The binder covers one face of a helix on the probable transcription termination protein NusA, together with the loops at either end. The surface mixes nonpolar side chains with charged ones, and the binder is a nanobody of 119 residues.

Target sequence: MTVKLSTDSIRIIALFEKVTNVHAKDCIINDKEIYFVVGKDKVGRAIGKNGSKMKDLRRMLAGRHVKIFAYGDNLEDSVKSMIPNASKVEIKDDSVFVSVPGNEKVSVIGKNGRNINAIREILKRQFDVKKLKLL

Starting nanobody: QVQLVESGGGLVQPGGSLRLSCAASGFTIIDYAMYWVRQAPGKGPEWLSHMFEDDNNIKYTDSVKGRFTISRDNAKNTLYLQMNSLKPDDTAVYYCVAVDLKNFKRVYWGQGTQVTVSS

Folding the sequences together gives this model.
Amino acid sequence: MTVKLSTDSIRIIALFEKVTNVHAKDCIINDKEIYFVVGKDKVGRAIGKNGSKMKDLRRMLAGRHVKIFAYGDNLEDSVKSMIPNASKVEIKDDSVFVSVPGNEKVSVIGKNGRNINAIREILKRQFDVKKLKLL
Amino acid sequence: QVQLVESGGGLVQPGGSLRLSCAASGFTIIDYAMYWVRQAPGKGPEWLSHMFEDDNNIKYTDSVKGRFTISRDNAKNTLYLQMNSLKPDDTAVYYCVAVDLKNFKRVYWGQGTQVTVSS
Repeated sequence: MTVKLSTDSIRIIALFEKVTNVHAKDCIINDKEIYFVVGKDKVGRAIGKNGSKMKDLRRMLAGRHVKIFAYGDNLEDSVKSMIPNASKVEIKDDSVFVSVPGNEKVSVIGKNGRNINAIREILKRQFDVKKLKLL
Repeated sequence: QVQLVESGGGLVQPGGSLRLSCAASGFTIIDYAMYWVRQAPGKGPEWLSHMFEDDNNIKYTDSVKGRFTISRDNAKNTLYLQMNSLKPDDTAVYYCVAVDLKNFKRVYWGQGTQVTVSS
């Protein structure tokens, strides 16, 4: 499994790692948001006391929102970490099916699908997942 | 003129070792986040290791941790990657990359050095 880096990604990861002293395994960059992928045991360190490191990151990244996705030890653990309100996770071949309460689907999808699409891209890059379906 | 020049690549058998060098000119490496990145045939670049201005911020990707060691010589303005226990999957072009720590806007890539691990 290979994490791909671009000039933009390595620049933004370097900034993240300098501020937080936490390795980012990957990042997804769009025009409004930057998603960093970190080990689930490192999320607290990346956020910092009272969110201090997240505030610094948002300031240095000029108007873009910063989000952190946790990854775990395997595919299922990572999906549960990224969608913590999932009631059920089913993995069949190269597809992942996630059940969430109906009133929580909107937050998992995110505005214009940005959150779920970021999760799909991370799962594709990290685990070679071909499909992610929200039930 | 800014330049990063990698050297030390070559053909090596599985289990072997190589030491890569990245000589920098036009800037001082202590002011930059220094990265080793590789690109295997048909794939995009993969981050391997970095070293920031102080020696307390050294990180490795899981696949090379324990086998590869990043280091630098500030007097020679040179970054190194010691690669031990090489595997065929390590076959790639290896690049040195510098990211300006002052504003994170400038990124310089070296030309790359080929490492081939084959029986």

Residues are numbered sequentially along each chain, not by an antibody scheme. All structures here are computed, and every verdict on binding comes from scoring a predicted interface, with nothing measured. Each variant is built on, and compared with, the baseline, meaning the best design so far.

## Variant 1: H50W

What does H50W in CDR2 do? Predicted affinity falls, and the baseline stays. The binder's His50 both packs against the target's Glu17 and hydrogen-bonds to it. Tryptophan keeps only the packing, so the lost bond to the acid is the likely cost.

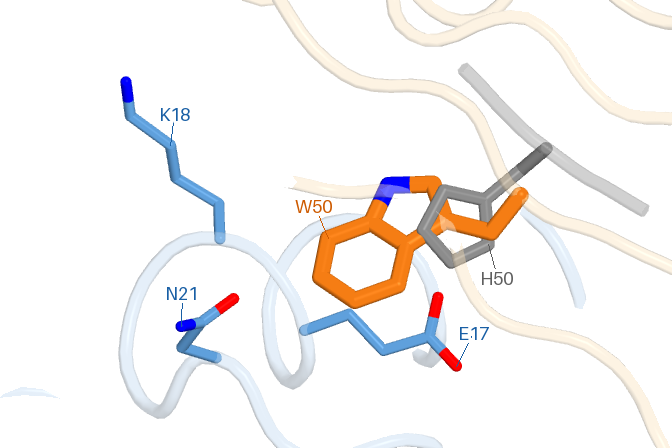
H50W beside the target's Glu17, Lys18 and Asn21, with the old side chain gray, the new one orange and target residues blue. Throughout, dashed lines are the polar contacts of just the one model drawn; some don't hold up in repeat predictions, and the text doesn't count them.

## Variant 2: D55E and D100E

How does the design fare with D55E in CDR2 and D100E in CDR3? It is superior by the score, and both swaps are carried forward. Neither position touches the target steadily, before or after its acid is lengthened. The binder's Val99 gains packing on the target's Arg11, which may help, but the contacts do not show which swap matters.

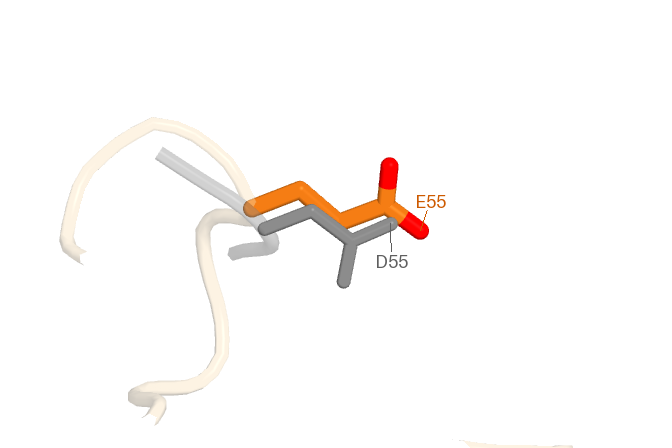
D55E, with no target residue near enough to draw.

## Variant 3: Y35L and V97P

What follows from Y35L in CDR1 and V97P in CDR3? Predicted affinity rises, and this becomes the baseline. Tyr35 packs on the target's Ile10 and Ala14 and hydrogen-bonds to Glu17, whereas leucine keeps only Ala14. Proline packs on Ile10 as valine does.

The binder's framework Trp47 now packs on the target's Leu5, Ser9 and Ile10, while giving up packing on His23. A better nonpolar fit may outweigh the lost bond, though neither swap can take the credit alone.

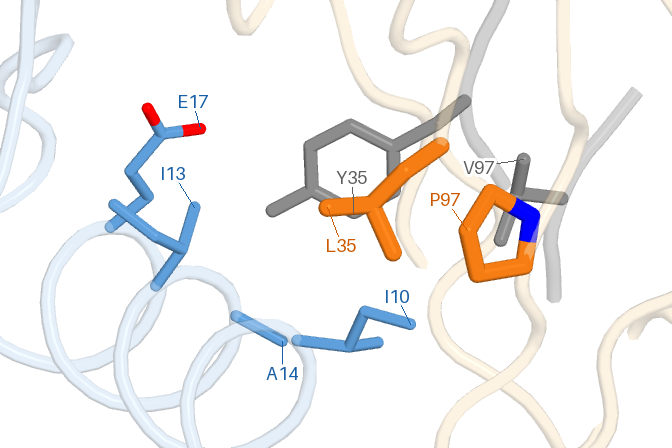
Y35L and V97P with the target's Ile10, Ile13, Ala14 and Glu17.

## Variant 4: K59H and F104N

Where do K59H in CDR2 and F104N in CDR3 leave the design? Its predicted affinity is lower, so both are dropped. Histidine still hydrogen-bonds to the target's Asn21 but loses lysine's packing on Val22 and His23. Phe104 covers the target's Ala14, Leu15 and Lys18, while the small, polar asparagine reaches only Leu15. Either loss could be responsible.

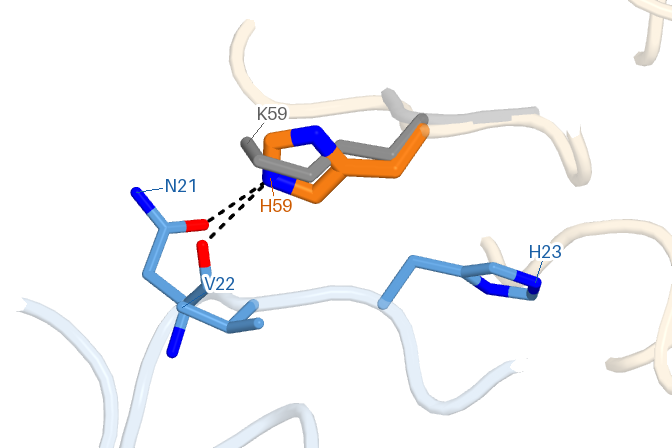
K59H with the target's Asn21, Val22 and His23.

## Variant 5: V99I and L101M

What comes of V99I and L101M, both in CDR3? The pair is far inferior by the score and is discarded. Val99 fits against the target's Ile10, Arg11 and Ala14, and the larger isoleucine loses Ala14. Position 101 makes no steady contact either way.

Contacts with the target's Leu5 and His23 disappear elsewhere, and the binder's Lys65 comes near the target's like-charged Lys42. Extra bulk at 99 may disturb the seating, but that swap is not isolated.

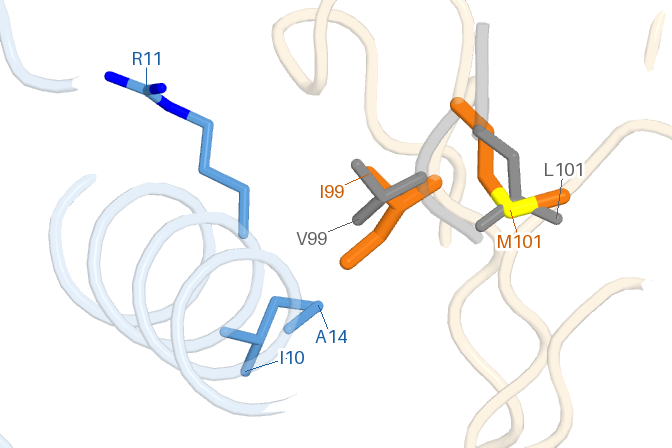
V99I and L101M with the target's Ile10, Arg11 and Ala14.

## Variant 6: E53D and N57R

What happens with E53D and N57R in CDR2? Predicted affinity is about the same, and the baseline stands. Aspartate preserves the salt bridge to the target's Lys18. Asn57 only grazes the target's Asn21, whereas arginine packs on both residues and hydrogen-bonds to Asn21 and the Lys18 backbone. Placing a positive charge beside Lys18, and losing the binder's Lys59 packing on the target's His23, may cancel those gains.

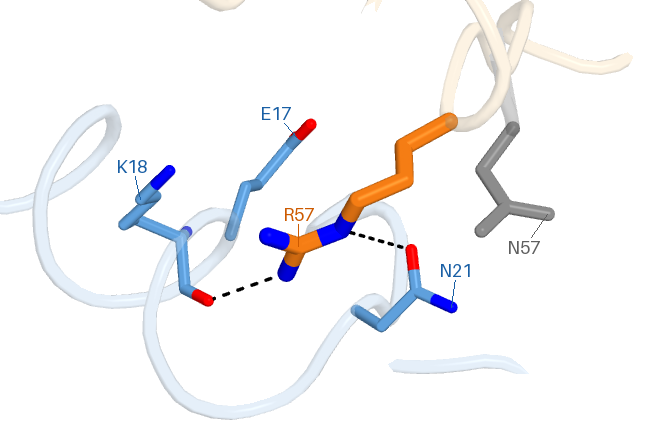
N57R with the target's Glu17, Lys18 and Asn21.

## Variant 7: F52I and V107N

How do F52I in CDR2 and V107N in CDR3 turn out? They are expected to reduce affinity sharply and are not kept. In the baseline, Phe52 lies on the target's Glu17 and Lys18, and Val107 on Thr7, Ile10 and Arg11. The variant cannot be placed reliably, so its contacts are unknown. Removing a ring and making a nonpolar contact polar could each hurt.

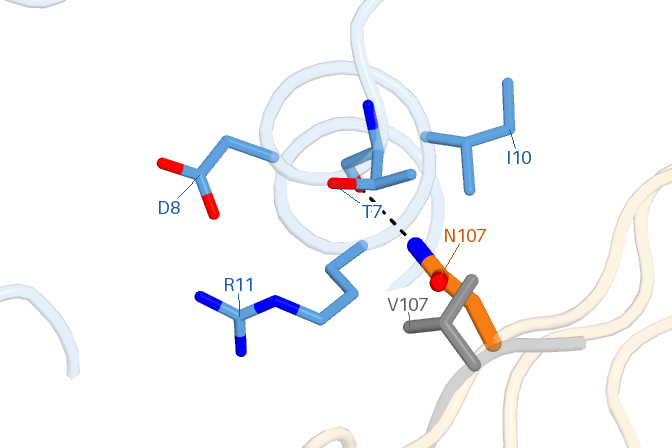
V107N with the target's Thr7, Asp8, Ile10 and Arg11.

## Variant 8: A33L and K105S

What is the effect of A33L in CDR1 with K105S in CDR3? Predicted affinity falls steeply, leaving the baseline in place. Leucine packs on the target's Ala14, which alanine only brushes, and position 105 stays at the fringe of Arg11. The binder's Leu35 gains Ile10, but its Trp47 loses Ser9, and both Trp47 and Thr61 lose hydrogen bonds to the target's His23. The larger residue at 33 may pry the framework away.

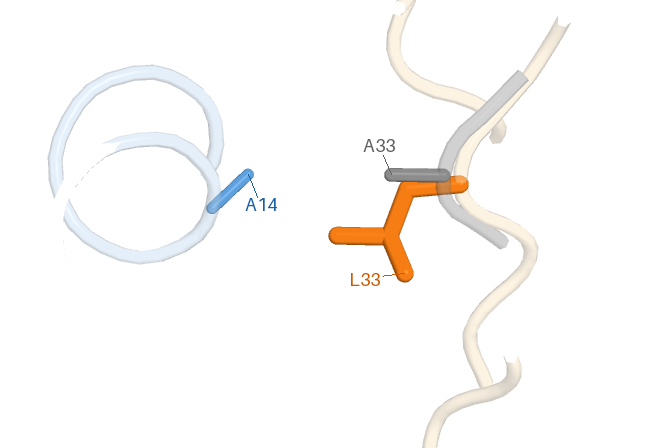
A33L beside the target's Ala14.

## Variant 9: F104I

What does F104I in CDR3 do by itself? It is inferior by the score and is set aside. Isoleucine keeps the target's Leu15 and picks up Arg11, but loses Ala14 and Lys18. Being nonpolar seems insufficient here, since the broad phenyl ring spans a patch that the branched chain cannot.

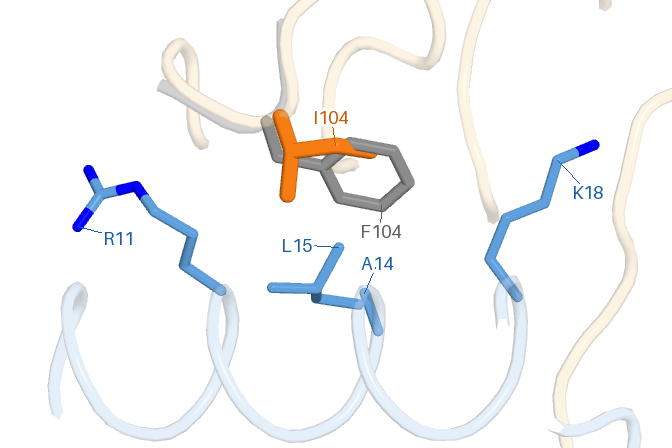
F104I with the target's Arg11, Ala14, Leu15 and Lys18.

## Variant 10: A33W and K59H

How does A33W in CDR1 fare alongside K59H in CDR2? Predicted affinity is much lower, and neither is retained. Tryptophan reaches the target's Ile13 and Ala14, but the binder shifts, and His59 holds only His23, losing Asn21 and Val22. The same framework contacts vanish as with A33L, which suggests crowding at 33, although neither enlargement is tested alone.

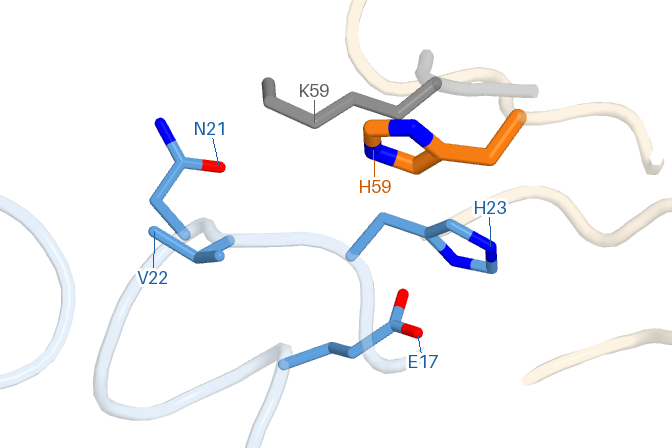
K59H with the target's Glu17, Asn21, Val22 and His23.

## Variant 11: L35F and V99G

What results from L35F in CDR1 and V99G in CDR3? The variant is greatly inferior by the score and goes no further. Leu35 and Val99 both meet the target's Ala14 in the baseline, with valine also covering Ile10 and Arg11. No dependable binding arrangement emerges after the swaps. Phenylalanine might crowd the helix, or glycine might leave a hollow and loosen the loop.

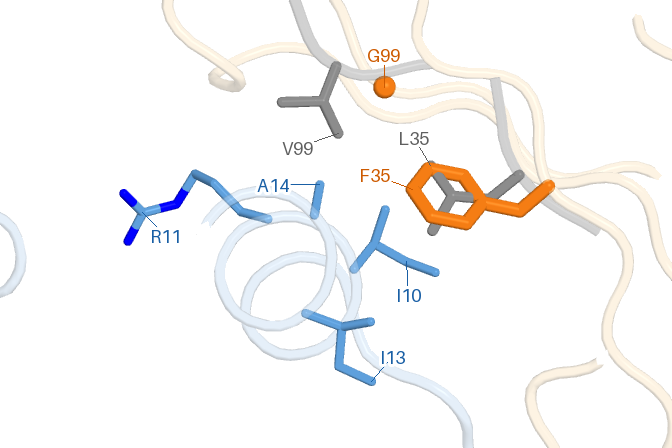
L35F and V99G with the target's Ile10, Arg11, Ile13 and Ala14.

## Variant 12: E53I

What changes with E53I alone in CDR2? Predicted affinity drops a long way, so glutamate stays. Its salt bridge to the target's Lys18 disappears, isoleucine finds no steady partner, and the binder's Lys59 loses packing on the target's His23. Since aspartate keeps the bridge in a variant that holds level, negative charge probably matters more here than length.

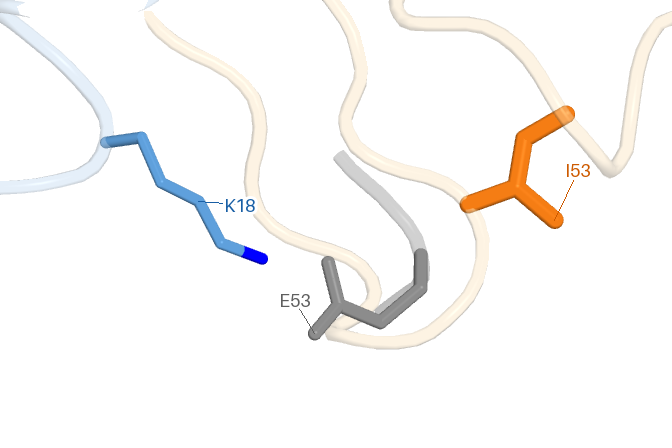
E53I beside the target's Lys18.

## Variant 13: F52E and F104P

Where do F52E in CDR2 and F104P in CDR3 lead? Predicted affinity is far lower, and the baseline is unchanged. The placement is too uncertain to read contacts from. Both rings that pack on the target's Lys18 are gone, and the new acid could repel the target's Glu17, but these possible costs cannot be separated.

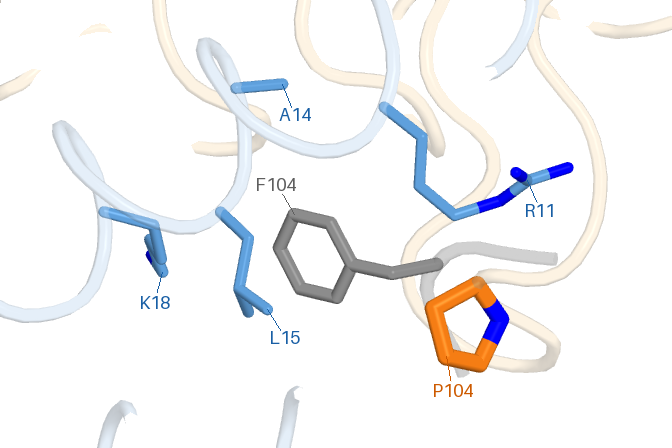
F104P, laid onto the baseline's pose, with the target's Arg11, Ala14, Leu15 and Lys18.

## Variant 14: F52Y

How does F52Y in CDR2 compare? It is expected to enhance affinity and joins the baseline. Tyrosine keeps the ring's packing on the target's Glu17 and Lys18, and adds both packing on Ala14 and a hydrogen bond to its backbone. The binder's His50 gains the target's Ile13 and His23, while its Thr61 lets go of His23. The added hydroxyl plausibly anchors a ring that already fits.

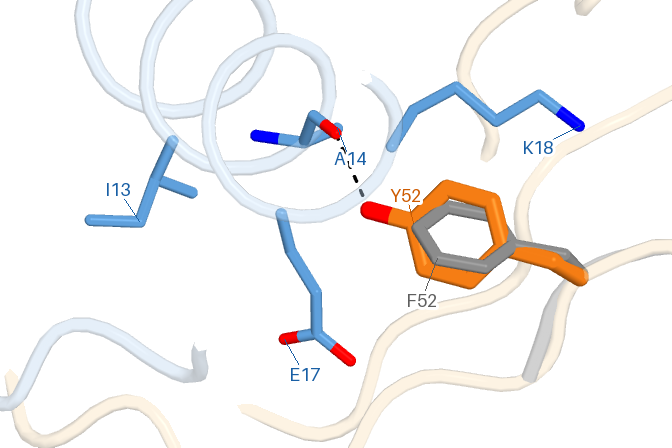
F52Y with the target's Ile13, Ala14, Glu17 and Lys18.

## Variant 15: L35P and F104L

What do L35P in CDR1 and F104L in CDR3 bring? Predicted affinity falls heavily, and both are rejected. Proline makes no steady contact. Leu104 keeps the target's Leu15 and Lys18 and forms a backbone hydrogen bond with Arg11. However, the binder's positions 35, 52 and 104 all stop packing on Ala14, and His50 and Lys59 each lose a contact. Uncovering the helix probably contributes.

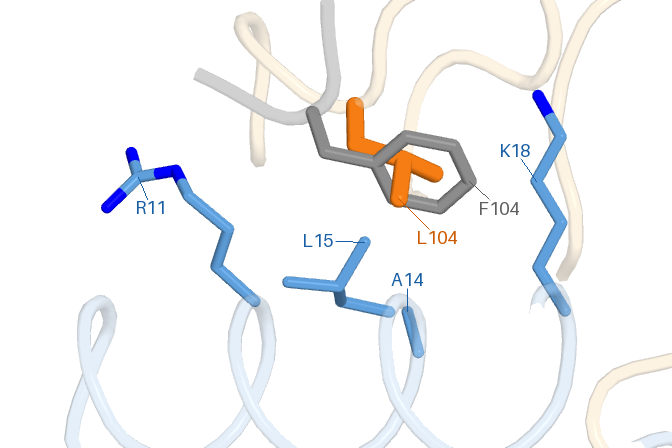
F104L with the target's Arg11, Ala14, Leu15 and Lys18.

## Variant 16: K105R

What does K105R in CDR3 do? Predicted affinity is essentially unchanged, so lysine remains. Both side chains are positive and only skim the target's Arg11, which fits a peripheral position.

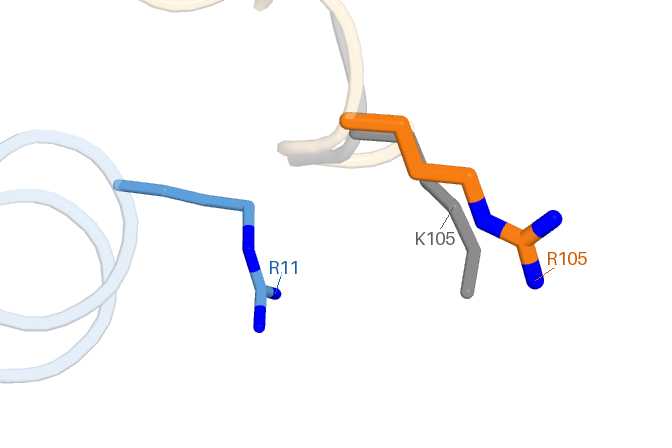
K105R near the target's Arg11.

## What this target wants

The best design is variant 14, carrying Y35L, F52Y, D55E, V97P and D100E. It is far superior to the start by the score, and its interface is predicted with confidence.

Final nanobody: QVQLVESGGGLVQPGGSLRLSCAASGFTIIDYAMLWVRQAPGKGPEWLSHMYEDENNIKYTDSVKGRFTISRDNAKNTLYLQMNSLKPDDTAVYYCPAVELKNFKRVYWGQGTQVTVSS

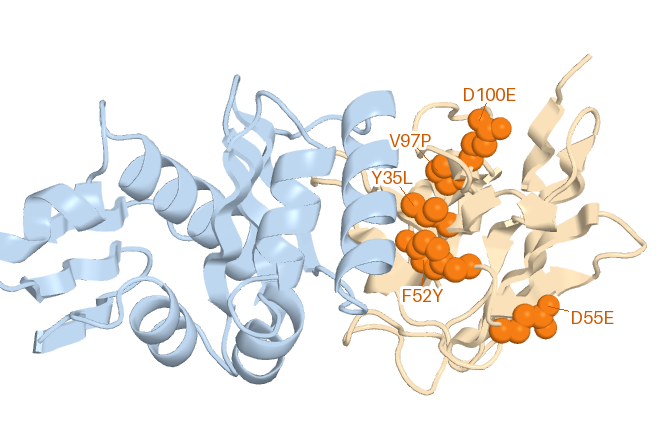
The final complex, with the target pale blue, the binder pale orange and side chains that differ from the start as orange spheres.

The predictions favor close nonpolar cover over the target's Ile10 and Ala14, supplied by the binder's Leu35, Pro97, Val99 and Val107. Framework Trp47 and Trp109 extend that cover to the target's Leu5. Aromatic rings suit binder positions 52 and 104 around the target's Lys18, with tyrosine preferred at 52 and phenylalanine at 104.

Among polar contacts, the models favor an acid at binder position 53 for the target's Lys18, His50 for Glu17, and Lys59 along the loop from Asn21 to His23. They argue against losing the acid, the histidine's hydrogen bond or either ring. On the weaker evidence of paired swaps, they also disfavor bulk at 33 and resizing Val99. New contacts tend not to pay when established ones are lost across the interface.